Design review of a nanobody against a plant leucine-rich repeat protein

The target was a leucine-rich repeat protein from the flowering-plant group Pentapetalae, and the sequence used may represent just one of its domains. The site lay toward the C-terminal end, along a short strand and the loops and helical turn beside it.

Target sequence: MLKLRWTNLSGLVPLFLSQLTNLNFLDLSFNNLTGSITLELAKLTKLGALHLDRNKLIGTIPESFGAFIENDPDLYLSHNRLTGDIPKSLGYIKFTVIDFSRNQLTGDFSMFFWDK

Starting nanobody: QVQLVESGGGLVQAGDSLRLSCAASGRTFSISIMGWFRQAPGKERERVASITISDGSTDYADSVKGRFTISRDNAKRTLYLQMNTLKPEDTAVYYCAASTTDIVFYWGQGTQVTVSS

Structure prediction before any mutation:
Amino acid sequence: MLKLRWTNLSGLVPLFLSQLTNLNFLDLSFNNLTGSITLELAKLTKLGALHLDRNKLIGTIPESFGAFIENDPDLYLSHNRLTGDIPKSLGYIKFTVIDFSRNQLTGDFSMFFWDK
Amino acid sequence: QVQLVESGGGLVQAGDSLRLSCAASGRTFSISIMGWFRQAPGKERERVASITISDGSTDYADSVKGRFTISRDNAKRTLYLQMNTLKPEDTAVYYCAASTTDIVFYWGQGTQVTVSS
């Protein structure tokens, strides 16, 4: 478990975090992180929850997050500047909560539940 | 902010009926779609039925059409799945799910339904 909530982090999401493959919980919320979400975070296949909410993140949610089907983490990405559609690969993840609110995303709830 | 709690699962015989309930609590006013999913051992999760809150429109998986009915009681904030003519292949964990207009998704903990032949 790694909690860095409210620590005044700035700049990009640190790439070295993707090397901590035994993490079951990662909280970087309530900081000043910028730039795109690094696609390498999908390597954290033991996560039960990922908190990136309340930062200044931009760009799209990575398609690589489809790899989270292995561990089904809750995803908290709210209150950022994320754009684009929600990746279809996320529709297969068995999460308890996904919160993408307060961004500039588009997405249809049916895409996550209906794969006809 | 939203909690979903399923109930009504159990062990039944083929041909029996069962009604699942899903109680929604918390900040439920923004929920736009609710539905039911199921997952059998060794299989991928599949959709069963959904209902759109604003107009009441429903959608069903082909495997359950004519046998299952999704409904909702707005006053009690409860979602139902009436399952008639149950078959052994309906054996699964059934999950209630909800999404909001602001792209937040919730799942319940699941309730086991076992249909013996």

Every structure and outcome described here was predicted by a model, and none was checked in the laboratory. Residues are numbered sequentially along each chain, not by an antibody scheme.

In the starting model, the binder's CDR3 ran alongside the target strand. Binder Ile103, Phe105 and the nearby framework residue Trp107 made backbone hydrogen bonds with target Phe100, Ile98 and Thr96, respectively. Binder Arg45 rested against target Lys94, while binder Arg47 and Ser50 met target Trp114. Each mutant was made from the best design so far, the incumbent, and compared with it.

The first mutant, I33W, put a large aromatic ring in CDR1, where Ile33 had no consistent contact with the target. The calculation disfavored it. No reliable pose emerged, so the cause is uncertain, though tryptophan may have been too bulky for the space between CDR1 and the target.

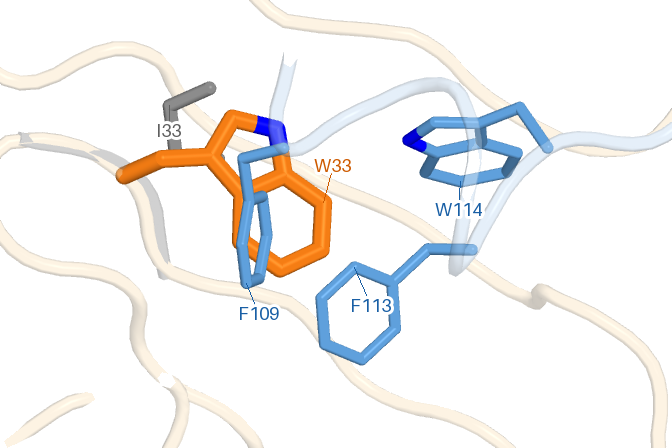
I33W laid onto the incumbent's pose, with the old side chain in gray, the new one in orange, and target Phe109, Phe113 and Trp114 in blue. Dashes in these pictures mark polar contacts in a single prediction; only those that persist from model to model count as bonds in the text.

S99V replaced a small polar CDR3 residue, also without a stable target contact, with a branched hydrophobic one. This swap was disfavored, and the binder could not be placed with confidence. The contacts offer no explanation.

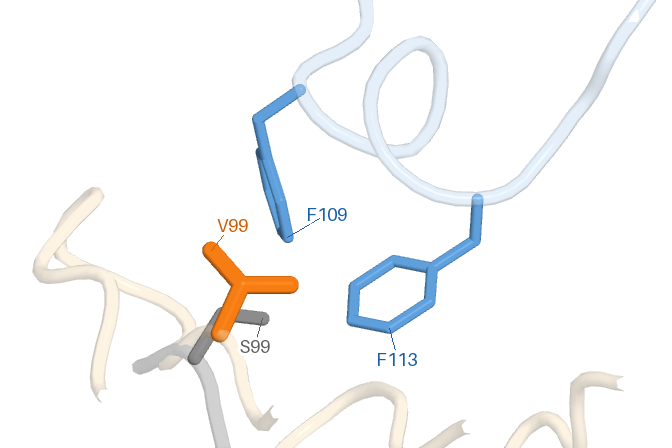
S99V beside target Phe109 and Phe113.

F105A removed a CDR3 ring that lay against target Phe95 and Phe113, at the residue whose backbone paired with target Ile98. The calculation favored the incumbent over this mutant, which had no dependable pose. Alanine can make the same backbone bond, so the likely cost was the loss of hydrophobic packing.

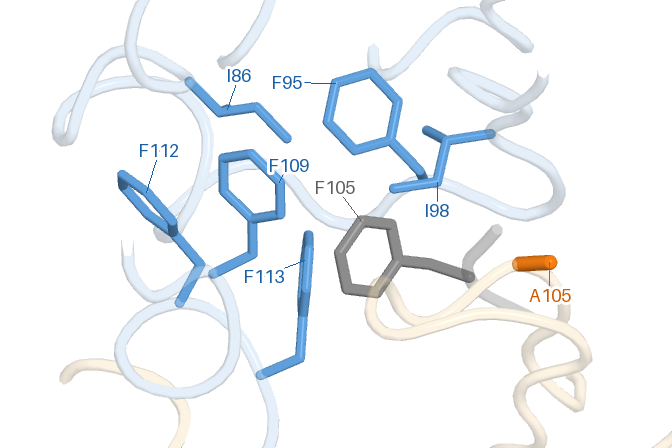
F105A among target Ile86, Phe95, Ile98, Phe109, Phe112 and Phe113.

Next door, Y106H exchanged a tyrosine that leaned on target Val97 for a smaller, more polar ring. It was disfavored, leaving the starting design as the incumbent. The mutant's placement was uncertain, but histidine may be a poorer partner for a nonpolar valine.

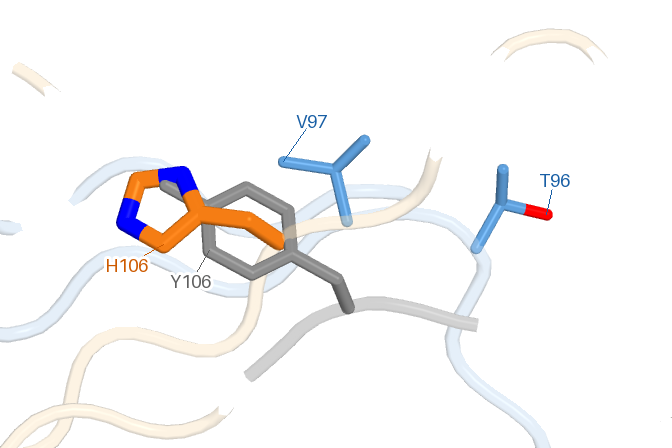
Y106H next to target Thr96 and Val97.

In CDR2, D59E lengthened an acidic side chain that had made no regular contact with the target. The calculation favored the swap, and the mutant became the incumbent. Glu59 now lay against target Trp114, suggesting that the extra methylene supplied the reach aspartate lacked. Binder Ile33 and Ser50 also came to rest on target Phe113, and binder Arg47 hydrogen-bonded to that residue's backbone, while binder Ile103 lost touch with target Leu105.

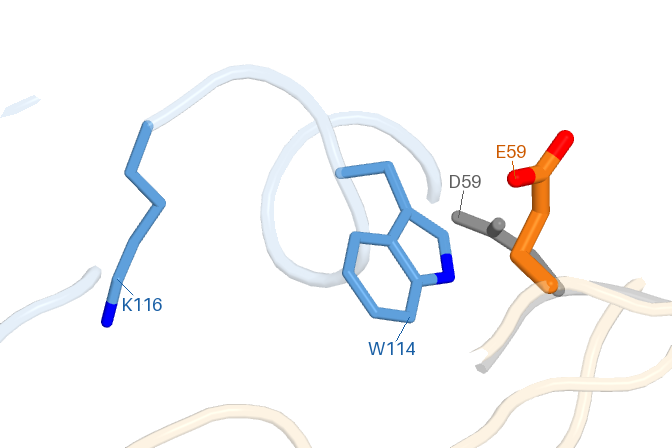
D59E with target Trp114 and Lys116.

I103V/F105L trimmed two hydrophobic CDR3 residues together. In the incumbent, Ile103 touched target Ile86, Phe100, Asp108 and Phe109, and Phe105 sat against target Phe109, Phe112 and Phe113. The pair was favored, and both swaps were carried forward. Val103 kept the same partners, Leu105 packed against target Ile98, Phe109 and Phe113, and both retained their backbone bonds. Binder Ser50 lost its contact with target Trp114, and binder Ser99 its hydrogen bond to the backbone of target Ser110. Leucine may have fitted more easily among the target's rings, but this mutant alone could not assign credit to either swap.

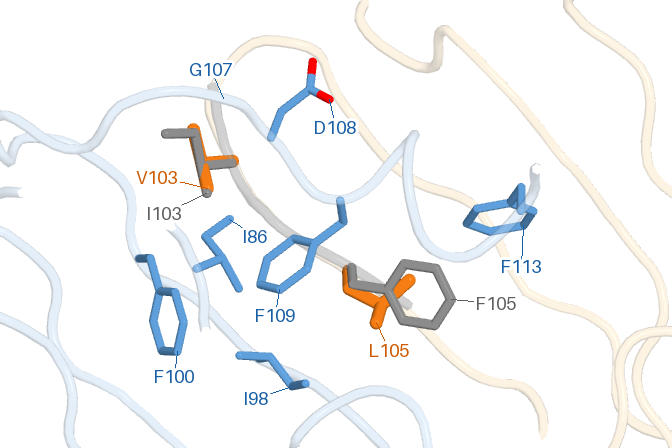
I103V/F105L with target residues including Ile86, Ile98, Phe100, Phe109 and Phe113.

S57R introduced a long, positively charged side chain at a CDR2 serine with no lasting target contact. The calculation strongly disfavored it and gave no trustworthy pose. Since the serine had no steady interaction to lose, the added bulk or charge may have been responsible, but the contacts do not settle this.

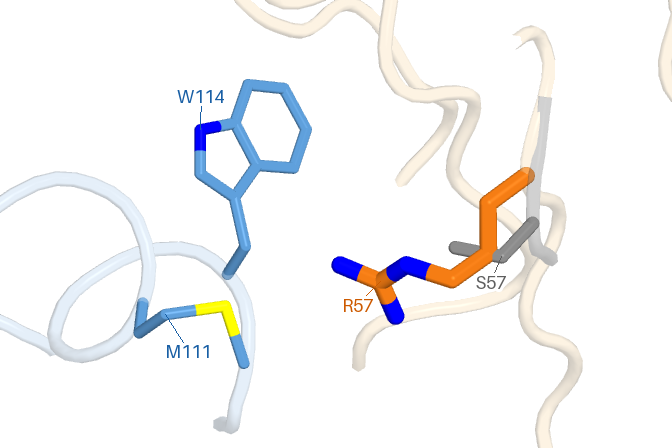
S57R near target Met111 and Trp114.

L105G took away the side chain that met target Ile98, Phe109 and Phe113. It was disfavored by a wide margin, and the complex was no longer well defined. Glycine would probably leave a hydrophobic gap and also loosen the stretch of backbone that paired with the target strand.

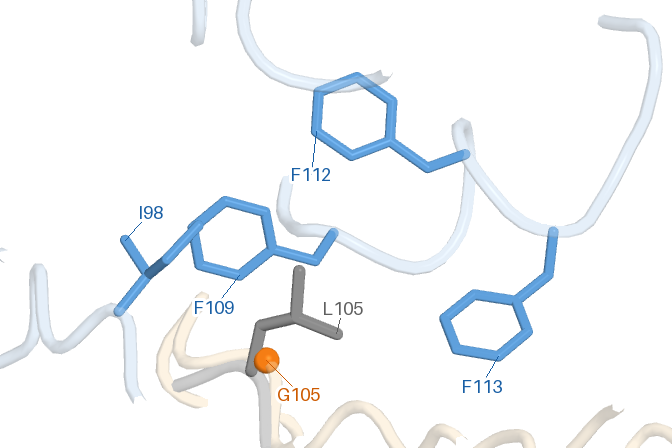
L105G laid onto the incumbent's pose, with target Ile98, Phe109, Phe112 and Phe113.

A98S/L105V shortened that same leucine and added a hydroxyl to binder Ala98, which only grazed target Phe113. The calculation heavily disfavored the combination, and no clear binding arrangement resulted. Valine may have fallen short of the target's rings, or serine may have been ill suited to nonpolar surroundings. The two effects could not be separated.

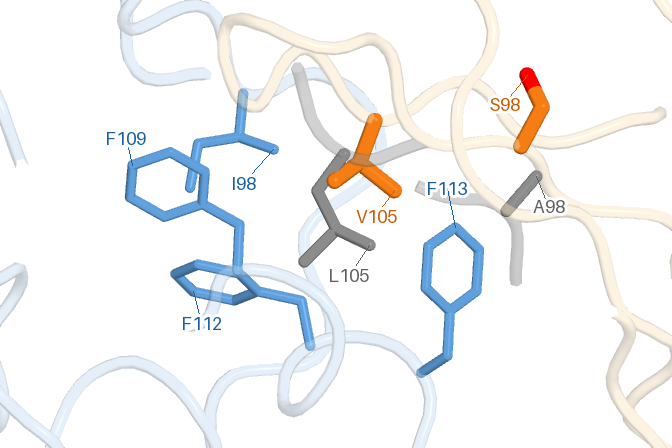
A98S/L105V with target Ile98, Phe109, Phe112 and Phe113.

V104R changed the CDR3 valine that lay against target Asp99. This mutant was favored and took over as the incumbent. Arg104 preserved the packing and added a salt bridge to Asp99, although a hydrogen bond between binder Tyr95 and target Lys94 disappeared. Side chains alternate between the faces of a strand, so position 104 can face an acid while its neighbors face hydrophobic residues. Matching that charge probably explains the gain.

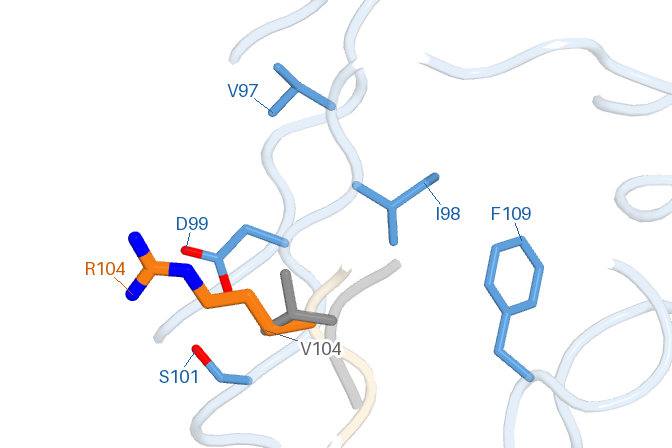
V104R with target Asp99 and nearby Val97, Ile98, Ser101 and Phe109.

I33Y placed a phenol ring at the CDR1 isoleucine, which by then touched target Ser110, Phe113 and Trp114. The swap was strongly disfavored. Tyr33 still met Ser110 and Phe113 but no longer Trp114. Binder Arg45 also lost its packing against target Lys94, and binder Arg47 its hydrogen bond to the backbone of target Phe112. These losses suggest that the larger ring shifted how the framework sat on the target.

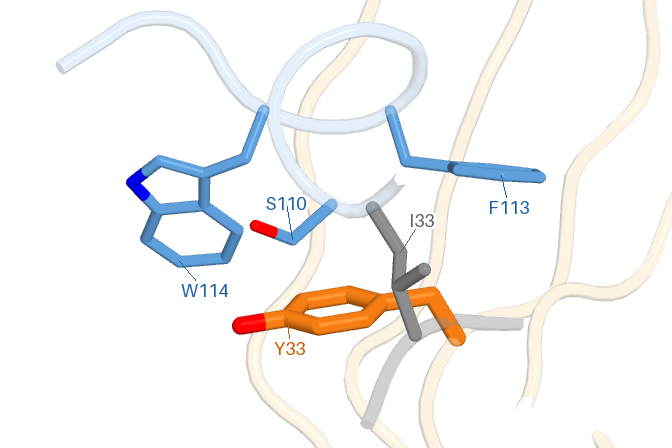
I33Y against target Ser110, Phe113 and Trp114.

L105F restored the starting residue where leucine now packed against target Ile98 and Phe113. The calculation disfavored the reversal by a large margin. Phenylalanine nevertheless kept the backbone bond and touched target Phe95, Phe109, Phe112 and Phe113, and hydrogen bonds appeared from binder Gln39 to target Lys94 and from binder Arg47 to the backbone of target Phe113. Packing against target Ile98 was lost, as was the contact between binder Ser99 and target Phe113. The contacts alone do not explain so large a drop, though leucine may simply nest better in this space. The result also pointed to F105L as the useful half of I103V/F105L.

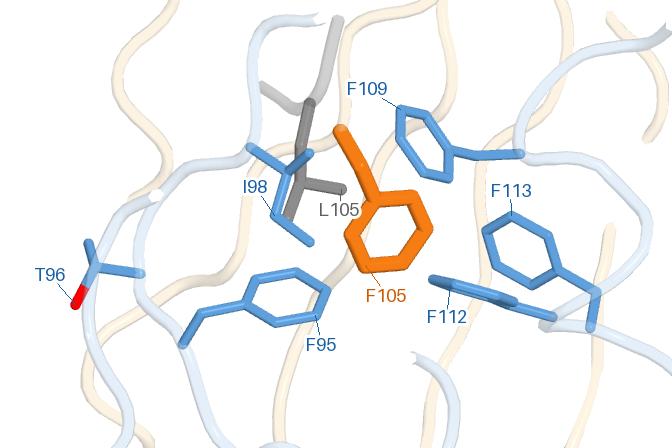
L105F among target Phe95, Ile98, Phe109, Phe112 and Phe113.

L105N replaced the leucine, still against target Ile98 and Phe113, with a polar residue of similar size and shape. This mutant was sharply disfavored and could not be positioned reliably. Burying an amide among nonpolar side chains costs it hydrogen bonds to water, so shape without hydrophobicity was probably not enough.

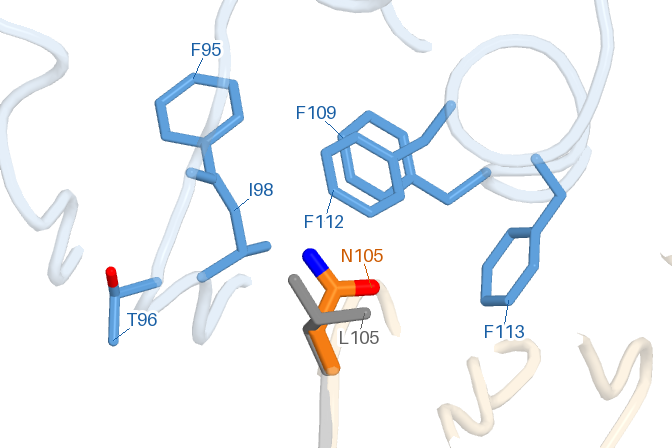
L105N laid onto the incumbent's pose, with target Phe95, Ile98, Phe109, Phe112 and Phe113.

V103I returned the original isoleucine to the position where valine touched target Ile86, Phe100, Asp108 and Phe109. The calculation favored it, making it the new incumbent. Ile103 had the same partners and the same backbone bond to Phe100, while the backbone of binder Arg45 gained a hydrogen bond to target Lys94. The extra carbon probably filled the pocket more completely, which suggests that valine had earlier been carried along by its pairing with leucine.

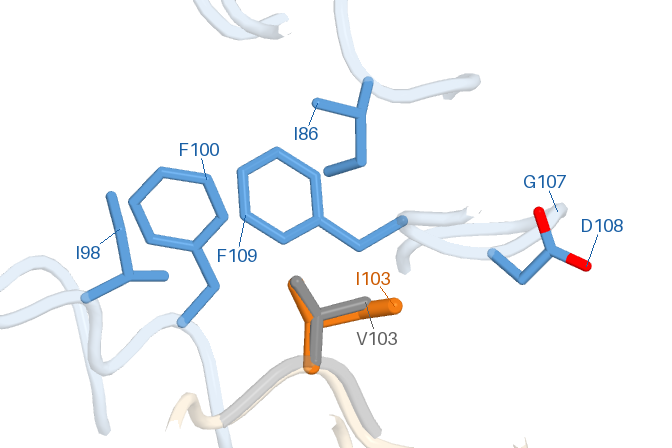
V103I with target residues including Ile86, Phe100, Asp108 and Phe109.

I33W was then tried in this newer background, where Ile33 rested on target Ser110 and Phe113. It was heavily disfavored, with no convincing pose. Taken with the tyrosine and the earlier tryptophan, this suggests that position 33 had little room for a large aromatic side chain.

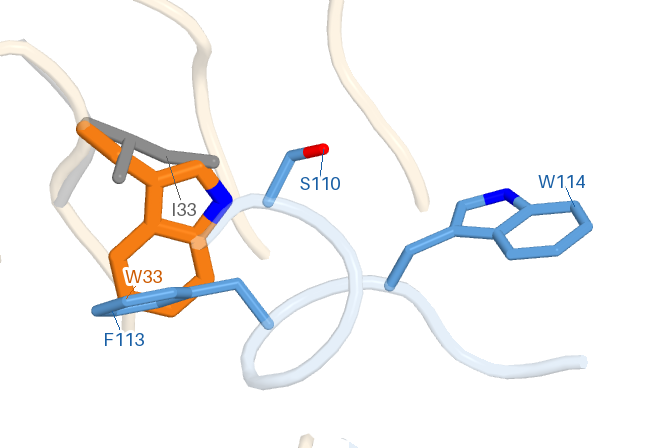
I33W laid onto the incumbent's pose, beside target Ser110, Phe113 and Trp114.

L105I moved the branch point of a side chain that, in this incumbent, contacted target Phe95, Ile98, Phe112 and Phe113. The calculation strongly disfavored the isomer and left its placement unresolved. Size and hydrophobicity hardly changed, so shape was the likely cause. Isoleucine branches next to the backbone, whereas leucine carries its bulk farther out, where it could reach among the rings.

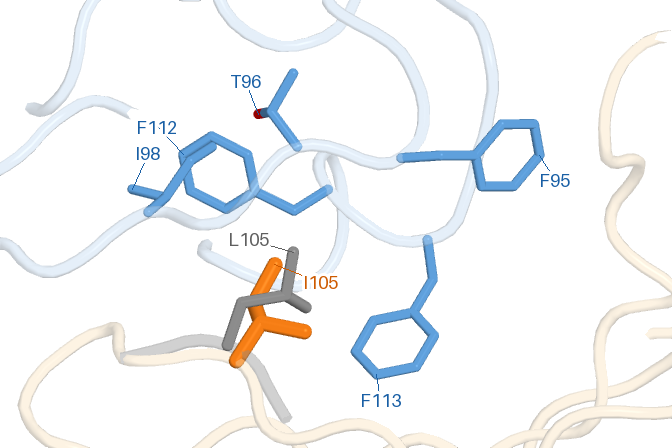
L105I with target Phe95, Thr96, Ile98, Phe112 and Phe113.

I103Y enlarged the residue lodged against target Ile86, Phe100, Asp108 and Phe109. The mutant was disfavored by a wide margin. Tyr103 kept the backbone pairing, exchanged the Asp108 contact for target Leu105 and Thr106, and hydrogen-bonded to the backbones of target Thr106 and Gly107. Binder Arg47, Ser99 and Arg104 gained contacts too, but binder Arg45 lost its hydrogen bonds with target Lys94 and Phe95. Accommodating the ring at one end of the paired strand may have disturbed the other end.

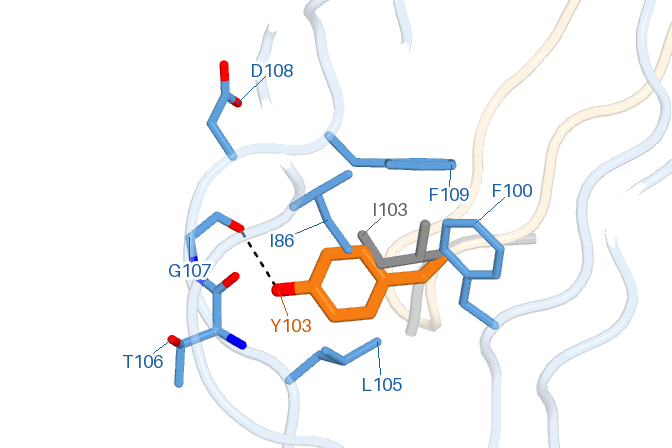
I103Y with target Ile86, Phe100, Leu105, Thr106, Gly107, Asp108 and Phe109.

The best design overall was the incumbent established by V103I. Because that swap undid an earlier one, it differed from the start only by D59E/V104R/F105L. The calculation strongly favored it over the starting nanobody, and its interface was predicted with confidence.

Final nanobody: QVQLVESGGGLVQAGDSLRLSCAASGRTFSISIMGWFRQAPGKERERVASITISDGSTEYADSVKGRFTISRDNAKRTLYLQMNTLKPEDTAVYYCAASTTDIRLYWGQGTQVTVSS

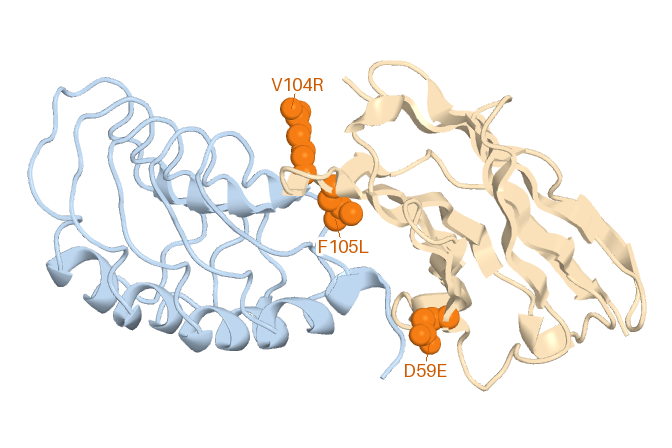
The whole final complex, with the target in pale blue, the binder in pale orange, and the side chains changed by D59E/V104R/F105L as orange spheres.

For this target, the predictions favor a CDR3 that pairs its backbone with the stretch from target Ile98 to Ser101 and matches the chemistry on each face. On the hydrophobic face, they prefer isoleucine at binder position 103, against target Ile86, Phe100 and Phe109, and leucine at 105, among target Phe95, Ile98, Phe112 and Phe113. On the other face, they prefer arginine at 104, opposite target Asp99. Beyond CDR3, they favor a glutamate at 59, long enough to pack against and hydrogen-bond with target Trp114, and a compact aliphatic residue such as isoleucine at 33. The modelled interface also draws on framework residues that were never varied: binder Phe37 and Trp107 cover target Phe112, binder Glu44 and Arg45 engage target Lys94, and binder Arg47 bonds to the target backbone.

The predictions argue against large aromatics at 33 and 103, and against making 105 smaller, polar, aromatic or branched next to the backbone. Arginine at 57, valine at 99 and histidine at 106 were also disfavored in the backgrounds tried. Bigger side chains sometimes added contacts and still fared much worse, so the calculation appears to reward a close fit that leaves the rest of the interface seated.